Q: The target is ferrous iron transport protein A from Actinomycetota, possibly just one domain of it: MHDAEKHGFDPHACETCSLACARKGDHLEIVSVDDGHARIQALRFGMAEGACVECITRIPAGPIVLMSGRQEIAVGRSLADRIQVRRTARR

The starting binder is an antibody Fv, numbered sequentially along each chain: VH: EVQLVESGGGVVQPGRSLRLSCAASGFTFDLYAMHWVRQAPGKGLEWVAVIGFGGRMKYYADSVKGRFTISRDNSKSTLYLQMNNLRAEDTAVYYCARQIRPVLTDDGVRNPHVDYWGQGTLVTVSS VL: QSVLTQPPSVSAAPGQKVTISCSGSSSIMRGNYISWYQQLPGTAPKLLIYDDSKRPSGIPDRFSGSKSGTSATLGITGLQTGDEADYYCGTFDKSSGSLVFGGGTKLTVL

Folding the sequences together gives this model.
């Protein structure tokens, strides 16, 4: 990818990845939820495709904790691997 | 066993301040959101405030906003409520309460709810 | 005024059954899950029912919960004198990030 050589390009700003790879402080947009049952449950917590969340922390050997609206929500690692996100600009 | 023990209540005059503490034991305190809930004598339960497990997320009831500050010290497993400019209507038993965090997994969801309460500490605001 | 409405009191004889209702707006009742709390005289509240109908460990099955539409119900069968208490419905309101409680129902066992 020749354009990635440009010093001003930040590939993390537009790159999709698994929610399981989120880091504390990341602002994320939900791109897809790859499990139909999990998609329904994600909707109940404001994690629909297109929704914005913040990664609060990663619990070691445990879930990924997100802020969605006014809730802290833990997402199990196995499910997090099947949720695609993209990092967004802060706010 | 999960225990929550409130302290710091007492009798104070209007306009004064008190700081309540809630000592937590029997669980990993820094993994839980915590609430203060109060109950005026002969009345029902009234939510006061919530703090997220990391201490960033804080919300308050309108009746106390600007006067009360919720905080926590995870290294001491202790929840606090700083109550400034106290009024007669703040007279109540103050409970700390542990919230089960919502969990989303492959197999289902756990919804948020309060599962444990402390015994309460009485705050009386009178002239 | 409570966002969740409960009758102020109910009564029944030992061995009978009673129900306690909890109602609220569609947004609160359909968007969130109802918990029930028992408060024995002079004590702190105790969780009795969560997720509308689930019992935590140690709560006997004569306590039950249900929700239909904008109304939730706590059922108590085989009433005992030790069940005399105040009962509160409550919910975690996802939109405000707060807890919301009903006004409470005093159960008298005659």
């Amino acid at each position: 990818m020749h354009d990635a050589e440009k010093h001003g390009f930040d590939p993390h700003a537009c790159e999709t990845c698994s929610l399981a790879c989120a880091r504390k402080g990341d602002h994320l947009e939900i791109v897809s939820v790859d499990d139909g049952h999990a998609r329904i449950q994600a909707l109940r917590f404001g994690m629909a495709e297109g929704a914005c969340v913040e990664c609060i922390t990663r619990i070691p050997a445990g879930p990924i904790v997100l802020m969605s609206g006014r809730q802290e929500i833990a997402v199990g690692r196995s499910l997090a691997d099947r949720i695609q996100v993209r990092r967004t600009a802060r706010r | 066993e999960v225990q929550l023990v409130e302290s710091g209540g007492g009798v104070v005059q209007p306009g004064r301040s008190l700081r309540l503490s809630c000592a937590a034991s029997g669980f990993t305190f820094d993994l839980y959101a915590m609430h203060w809930v109060r109950q005026a004598p002969g009345k029902g339960l009234e939510w006061v405030a919530v703090i997220g497990f990391g201490g960033r997320m804080k919300y308050y009831a309108d009746s106390v906003k600007g006067r009360f500050t919720i905080s926590r010290d995870n290294s001491k497993s202790t929840l606090y409520l700083q109550m400034n400019n106290l009024r007669a209507e703040d007279t109540a038993v103050y409970y700390c309460a542990r919230q089960i965090r919502p969990v989303l997994t492959d197999d289902g969801v756990r919804n948020p709810h309060v599962d444990y309460w402390g015994q309460g500490t009485l705050v009386t605001v009178s002239s | 005024q409570s966002v969740l409405t409960q009758p102020p009191s109910v009564s029944a004889a030992p061995g009978q059954k009673v129900t306690i209702s909890c109602s609220g707006s569609s947004s609160i009742m359909r968007g969130n899950y109802i918990s029930w709390y028992q408060q024995l005289p002079g004590t702190a509240p105790k969780l009795l029912i969560y997720d509308d109908s689930k019992r935590p460990s140690g709560i006997p099955d004569r306590f039950s919960g249900s929700k239909s539409g904008t109304s939730a119900t706590l059922g108590i069968t085989g009433l005992q004198t030790g069940d005399e208490a105040d009962y509160y419905c409550g919910t975690f309101d996802k939109s405000s990030g707060s807890l919301v409680f009903g006004g409470g129902t005093k159960l008298t066992v005659l």

Where do they meet?

A: Heavy-chain CDR-H2 lies against target strand residues Ile56, Thr57, Val65, Met67 and Glu72. CDR-H3 follows the target backbone at Ala74 and Gly76, between helices bearing Phe45 and Leu79. The light chain reaches target Arg44, Arg70 and Gln71. All structures and binding effects here come from computational prediction, not measurement. Each round starts from the best design so far, the incumbent.

Q: What happens with heavy-chain Phe53 to Asn, Pro102 to Glu and Leu104 to Trp?

A: The design ranks far worse, and no reliable pose emerges. Originally Phe53 covers target Ile56 and Val65, Pro102 meets target Phe45, and Leu104 nestles among target Ala42, Met47 and Leu79. Polarity, charge or bulk could each disrupt these nonpolar contacts.

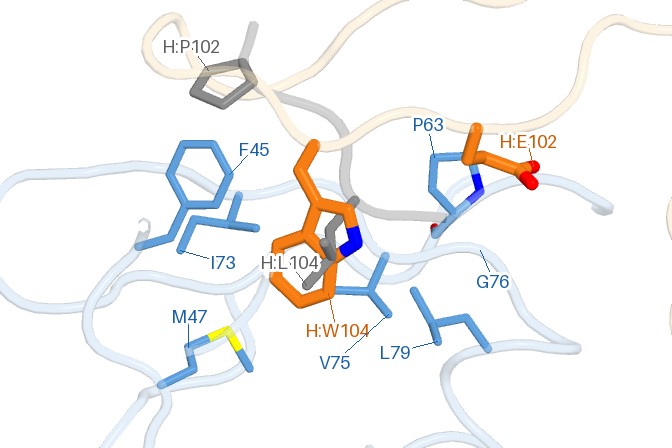
Heavy-chain Pro102 to Glu and Leu104 to Trp near target Phe45, Met47 and Leu79, with old side chains gray, new ones orange and target residues blue. Each close-up shows one of several predicted models, with close polar atoms joined by dashes; the text goes by what most predictions agree on, which may be fewer bonds.

Q: And heavy-chain Arg101 to Tyr with Asp107 to Leu, both in CDR-H3?

A: The ranking holds about level, so the incumbent stays. Tyr101 trades arginine's contacts with target Glu72 and Ile73 for target Ala74, and position 107 loses its faint touch on target His37. Heavy-chain Asp106 also loses some contact with target Ser78 and Leu79.

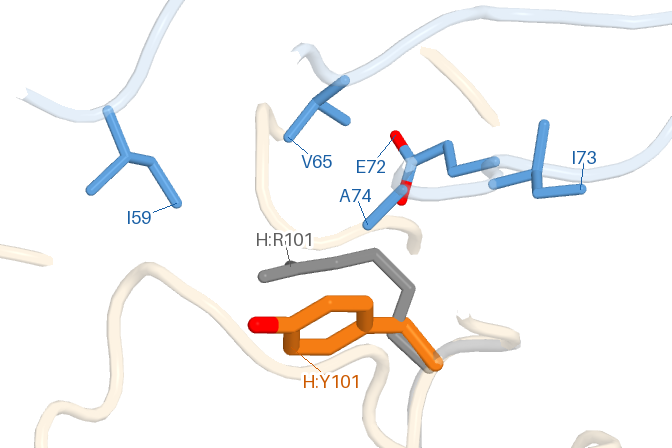
Heavy-chain Arg101 to Tyr near target Glu72, Ile73 and Ala74.

Q: What about heavy-chain Arg101 to Leu alone?

A: Predicted affinity increases, making this the incumbent. Leucine only grazes target Glu72, so added contact is not the explanation. Arginine forms no salt bridge there, and leucine may avoid the cost of partly burying an unpaired charge.

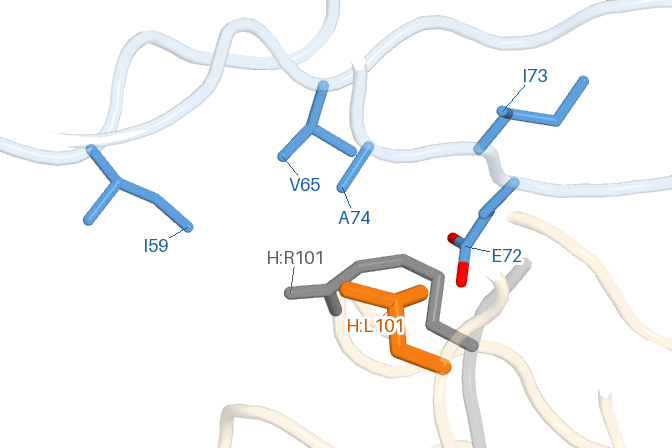
Heavy-chain Arg101 to Leu near target Val65, Glu72 and Ile73.

Q: How do heavy-chain Met57 to Gln, Tyr59 to Asn and Asn111 to Leu fare?

A: They score below the incumbent. Gln57 gives up methionine's contact with target Met67, and Asn59 no longer reaches target Arg70. Position 111 has no stable contact either way, so the lost CDR-H2 packing is the likelier cause.

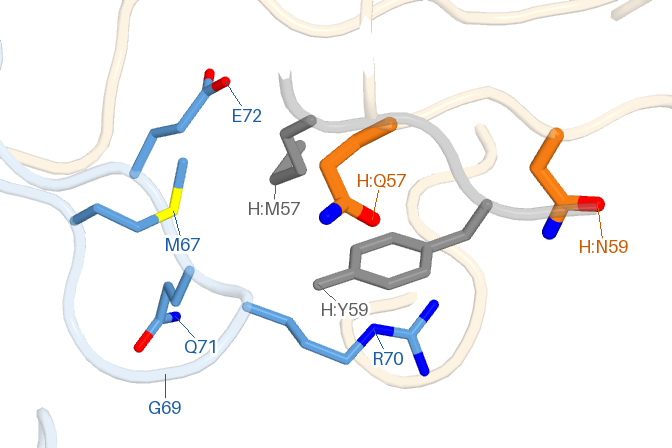
Heavy-chain Met57 to Gln and Tyr59 to Asn near target Met67 and Arg70.

Q: Suppose heavy-chain Tyr59 goes to Gln and Leu104 to Asn?

A: Predicted affinity decreases sharply, with no dependable pose. Tyr59 normally leans on target Arg70, and Leu104 on target Gln41, Ala42 and Leu79. An amide probably suits that largely nonpolar hollow poorly, though either mutation may contribute.

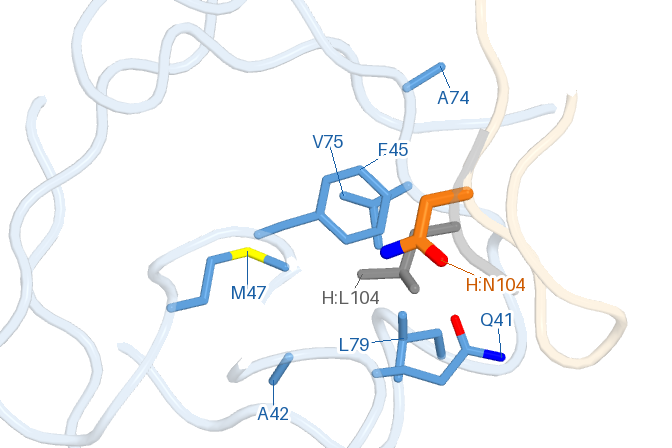
Heavy-chain Leu104 to Asn near target Ala42, Met47 and Leu79.

Q: What of heavy-chain Tyr59 to Glu and Pro102 to Val, with light-chain Ser95 to Gly?

A: This ranks worse, although Glu59 adds a salt bridge to target Arg70. Val102 keeps target Phe45 but loses target Glu72, and Gly95 drops a marginal touch on Arg70. Heavy-chain Leu104 shifts from target Gln41 and Leu79 toward Ile73, which may outweigh the new charge pair.

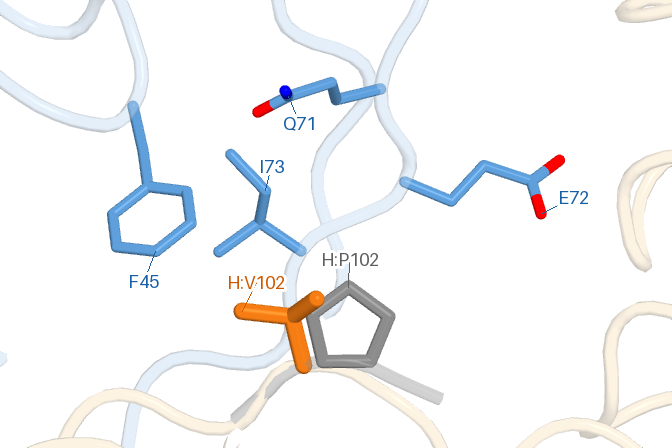
Heavy-chain Pro102 to Val near target Phe45, Glu72 and Ile73.

Q: And heavy-chain Met57 to Glu by itself?

A: Predicted affinity decreases. Methionine rests against target Met67, which glutamate scarcely reaches. Since glutamine also loses that contact, the position seems to prefer a nonpolar side chain.

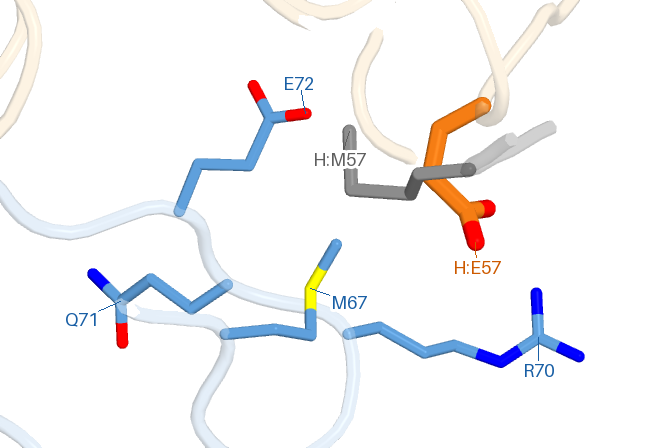
Heavy-chain Met57 to Glu near target Met67, Arg70 and Glu72.

Q: What comes of heavy-chain Gly52 to His and Tyr59 to Met, plus light-chain Ser96 to Trp?

A: The result scores far below the incumbent. His52 presses closer to target Glu72, and Trp96 reaches target Phe45 and Gln71. But target Arg70 loses both Tyr59's packing and Ser96's backbone hydrogen bond. The added bulk may force a poorer fit.

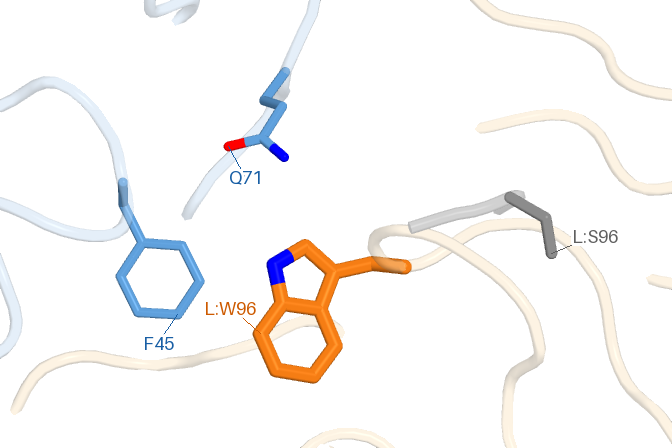
Light-chain Ser96 to Trp near target Phe45 and Gln71, with the old binder laid onto the new pose.

Q: Does heavy-chain Val109 to Thr change anything?

A: Predicted affinity is essentially unchanged, and valine stays. Threonine has a similar branched shape and meets the same target Gln41 and Phe45, so this spot apparently tolerates a hydroxyl.

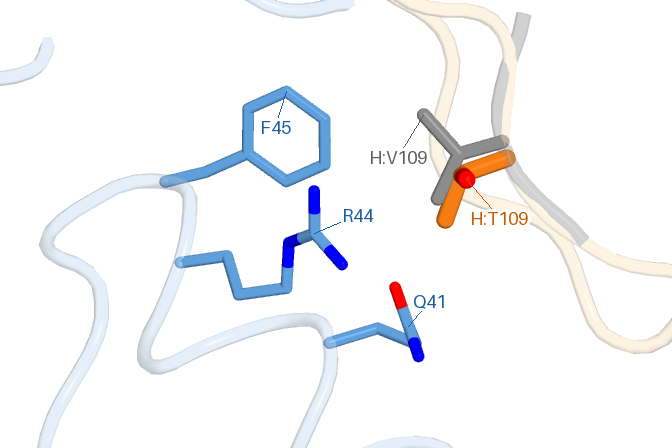
Heavy-chain Val109 to Thr near target Gln41 and Phe45.

Q: How about heavy-chain Leu104 to Ile and Thr105 to Ile?

A: The pair ranks worse. Ile104 keeps the backbone hydrogen bonds to target Ala74 and Gly76 and the contact with Leu79, but exchanges target Gln41 and Ala42 for Phe45 and Ile73. Position 105 remains peripheral. Side-chain shape at 104 may therefore matter as well as hydrophobicity.

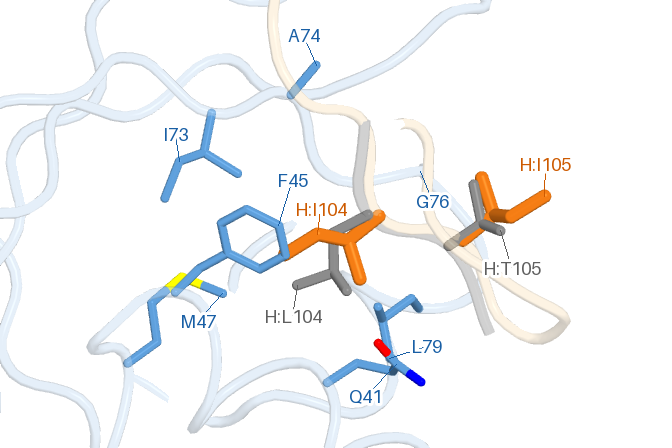
Heavy-chain Leu104 to Ile and Thr105 to Ile near target Phe45, Ile73 and Leu79.

Q: What does heavy-chain Asp107 to Val do?

A: It scores above the incumbent and replaces it. Neither residue contacts the target consistently, and neighboring Asp106 even loses its packing against target Leu79. The contacts do not explain this gain.

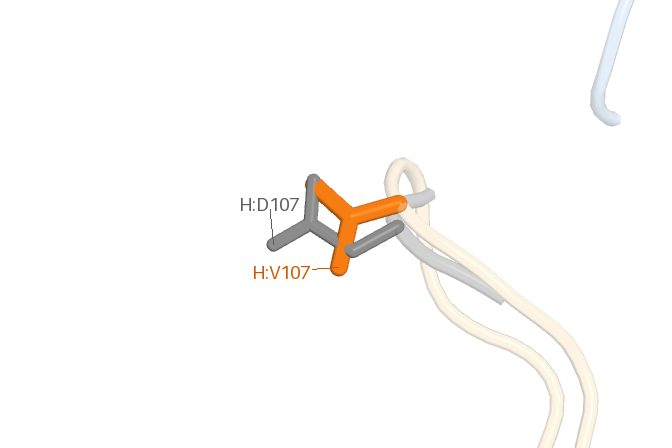
Heavy-chain Asp107 to Val, with no target residue close enough to draw.

Q: And heavy-chain Phe53 to Asp?

A: There is a large decrease in predicted affinity. Aspartate hydrogen-bonds to target Thr57 and keeps the backbone bond to target Glu72, but uncovers target Ile56 and Val65 and brings its negative charge near Glu72's. Light-chain Ser96 also loses its bond to target Arg70. Lost packing and repulsion probably both hurt.

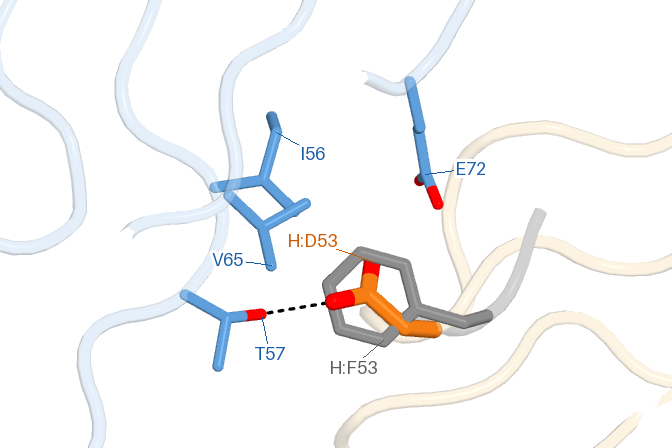
Heavy-chain Phe53 to Asp near target Ile56, Thr57, Val65 and Glu72.

Q: What about heavy-chain Phe53 to Ile with Pro102 to Ala?

A: This ranks better and becomes the incumbent. Ile53 loses target Thr57 but still covers Ile56 and Val65. Ala102 loses target Glu72 but retains Phe45, Ile73 and the backbone bond to Ala74. Smaller nonpolar residues may settle more easily, though neither can take sole credit.

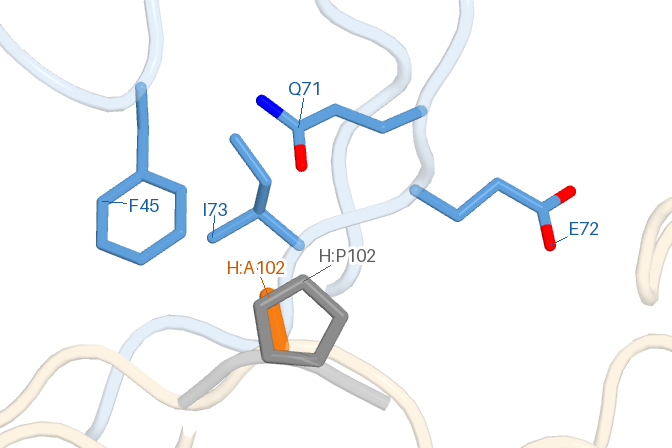
Heavy-chain Pro102 to Ala near target Phe45, Glu72 and Ile73.

Q: How do heavy-chain Tyr59 to His, Leu101 to Lys and Asp106 to Leu compare?

A: Together they score below the incumbent. His59 just brushes target Arg70, and Lys101 abandons the contacts leucine now makes with target Val65 and Glu72. Leu106 touches target Ala38 and Arg82, but cannot supply aspartate's hydrogen bond to target Ser78 or salt bridge to Arg82. Any of these losses could matter.

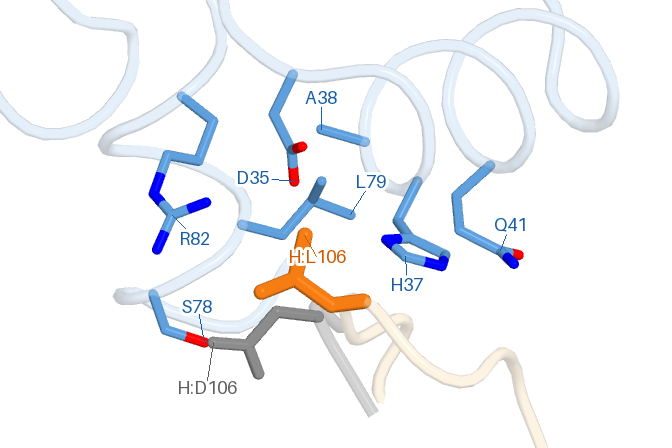
Heavy-chain Asp106 to Leu near target Ala38, Ser78 and Arg82.

Q: And heavy-chain Arg56 to Phe?

A: The ranking barely moves, and arginine stays. It forms a salt bridge with target Glu54 but also sits near the like charge of target Arg90. Phenylalanine holds neither, so the lost attraction and repulsion may roughly cancel.

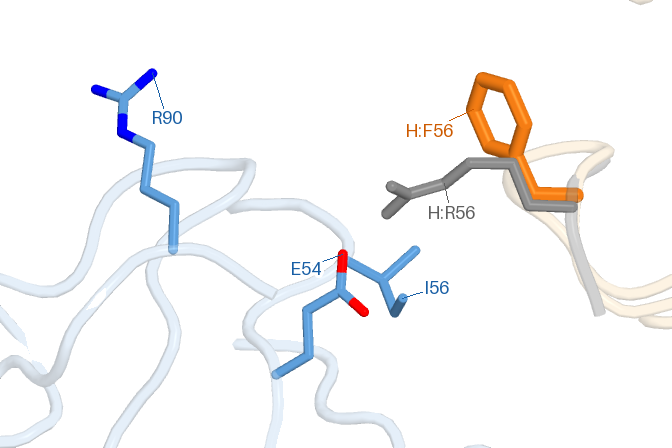
Heavy-chain Arg56 to Phe near target Glu54, Ile56 and Arg90.

Q: What follows from heavy-chain Leu101 to Tyr with light-chain Tyr33 to Leu and Phe92 to Trp?

A: The design ranks far worse. Tyr101 leaves target Val65 and Glu72, Leu33 loses a slight touch on target Arg44, and Trp92 leaves target Gln71. Heavy-chain Ile53 also slips off target Ile56 and Val65. Tyr101 appears in an earlier neutral round, so it cannot simply take the blame.

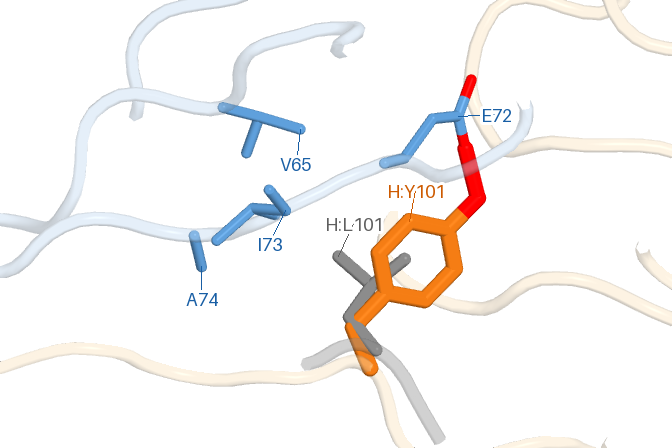
Heavy-chain Leu101 to Tyr near target Val65, Glu72 and Ala74.

Q: What about heavy-chain Gly54 to Leu, Arg56 to Thr and Val109 to Ala?

A: Predicted affinity increases, and all are carried forward. Leu54 lies against target Ile56, which glycine hardly reaches. Thr56 sheds arginine's mixed charge interactions, and Ala109 still meets target Gln41 and Phe45. Heavy-chain Leu104 gains Phe45, while light-chain Lys94 loses target Gln71. Leu54's added nonpolar contact is a plausible cause, but is not isolated.

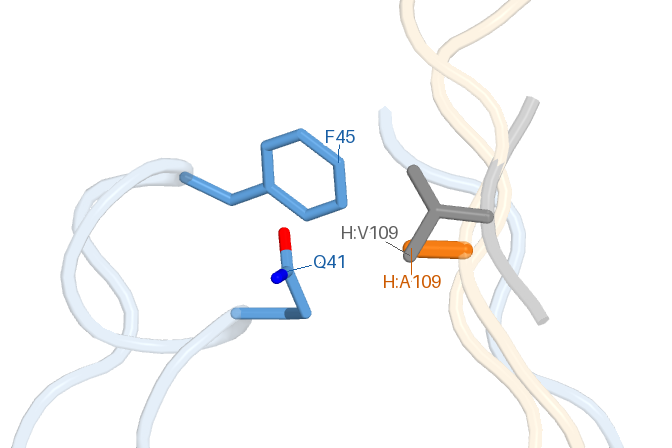
Heavy-chain Val109 to Ala near target Gln41 and Phe45.

Q: Which design is best overall?

A: This last incumbent, which ranks far better than the start and has a confidently predicted interface. It carries heavy-chain Ile53, Leu54, Thr56, Leu101, Ala102, Val107 and Ala109, with the light chain unchanged: VH: EVQLVESGGGVVQPGRSLRLSCAASGFTFDLYAMHWVRQAPGKGLEWVAVIGILGTMKYYADSVKGRFTISRDNSKSTLYLQMNNLRAEDTAVYYCARQILAVLTDVGARNPHVDYWGQGTLVTVSS VL: QSVLTQPPSVSAAPGQKVTISCSGSSSIMRGNYISWYQQLPGTAPKLLIYDDSKRPSGIPDRFSGSKSGTSATLGITGLQTGDEADYYCGTFDKSSGSLVFGGGTKLTVL

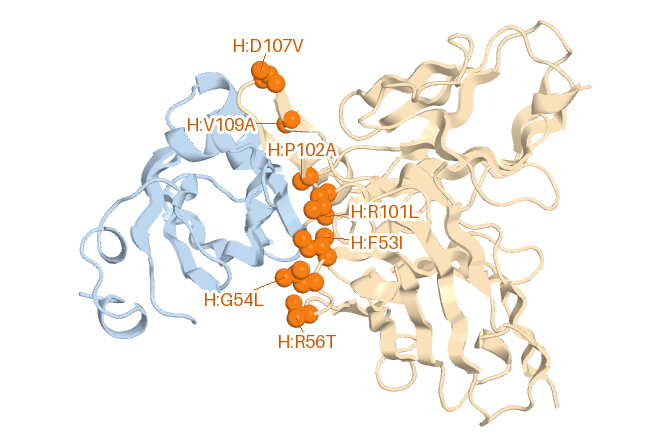
The final complex, with the target pale blue, the binder pale orange and side chains that differ from the start as orange spheres.

Q: What does this target want from a binder?

A: The predictions favor nonpolar side chains of modest size, arranged around backbone hydrogen bonds to target Glu72, Ala74 and Gly76. In CDR-H2, heavy-chain Ile53 and Leu54 cover the target's Ile56 and Val65 patch, Met57 meets target Met67, and Tyr59 supports target Arg70. In CDR-H3, they favor leucine over arginine at 101, valine over aspartate at 107, small residues at 102 and 109 against target Phe45, and Leu104 between the helices.

Polar contacts sit around this core, with heavy-chain Asp106 at target Ser78 and Arg82, and light-chain Tyr33, Lys94 and Ser96 at target Arg44 and Arg70. Light-chain Phe92 adds packing against target Gln71.

The clearest things to avoid are acidic residues at heavy-chain 53 and 57. Every design replacing heavy-chain Tyr59 or Leu104 also ranks worse, as do those adding bulky rings at heavy-chain 52 or light-chain 92 and 96, though these mutations never appear alone.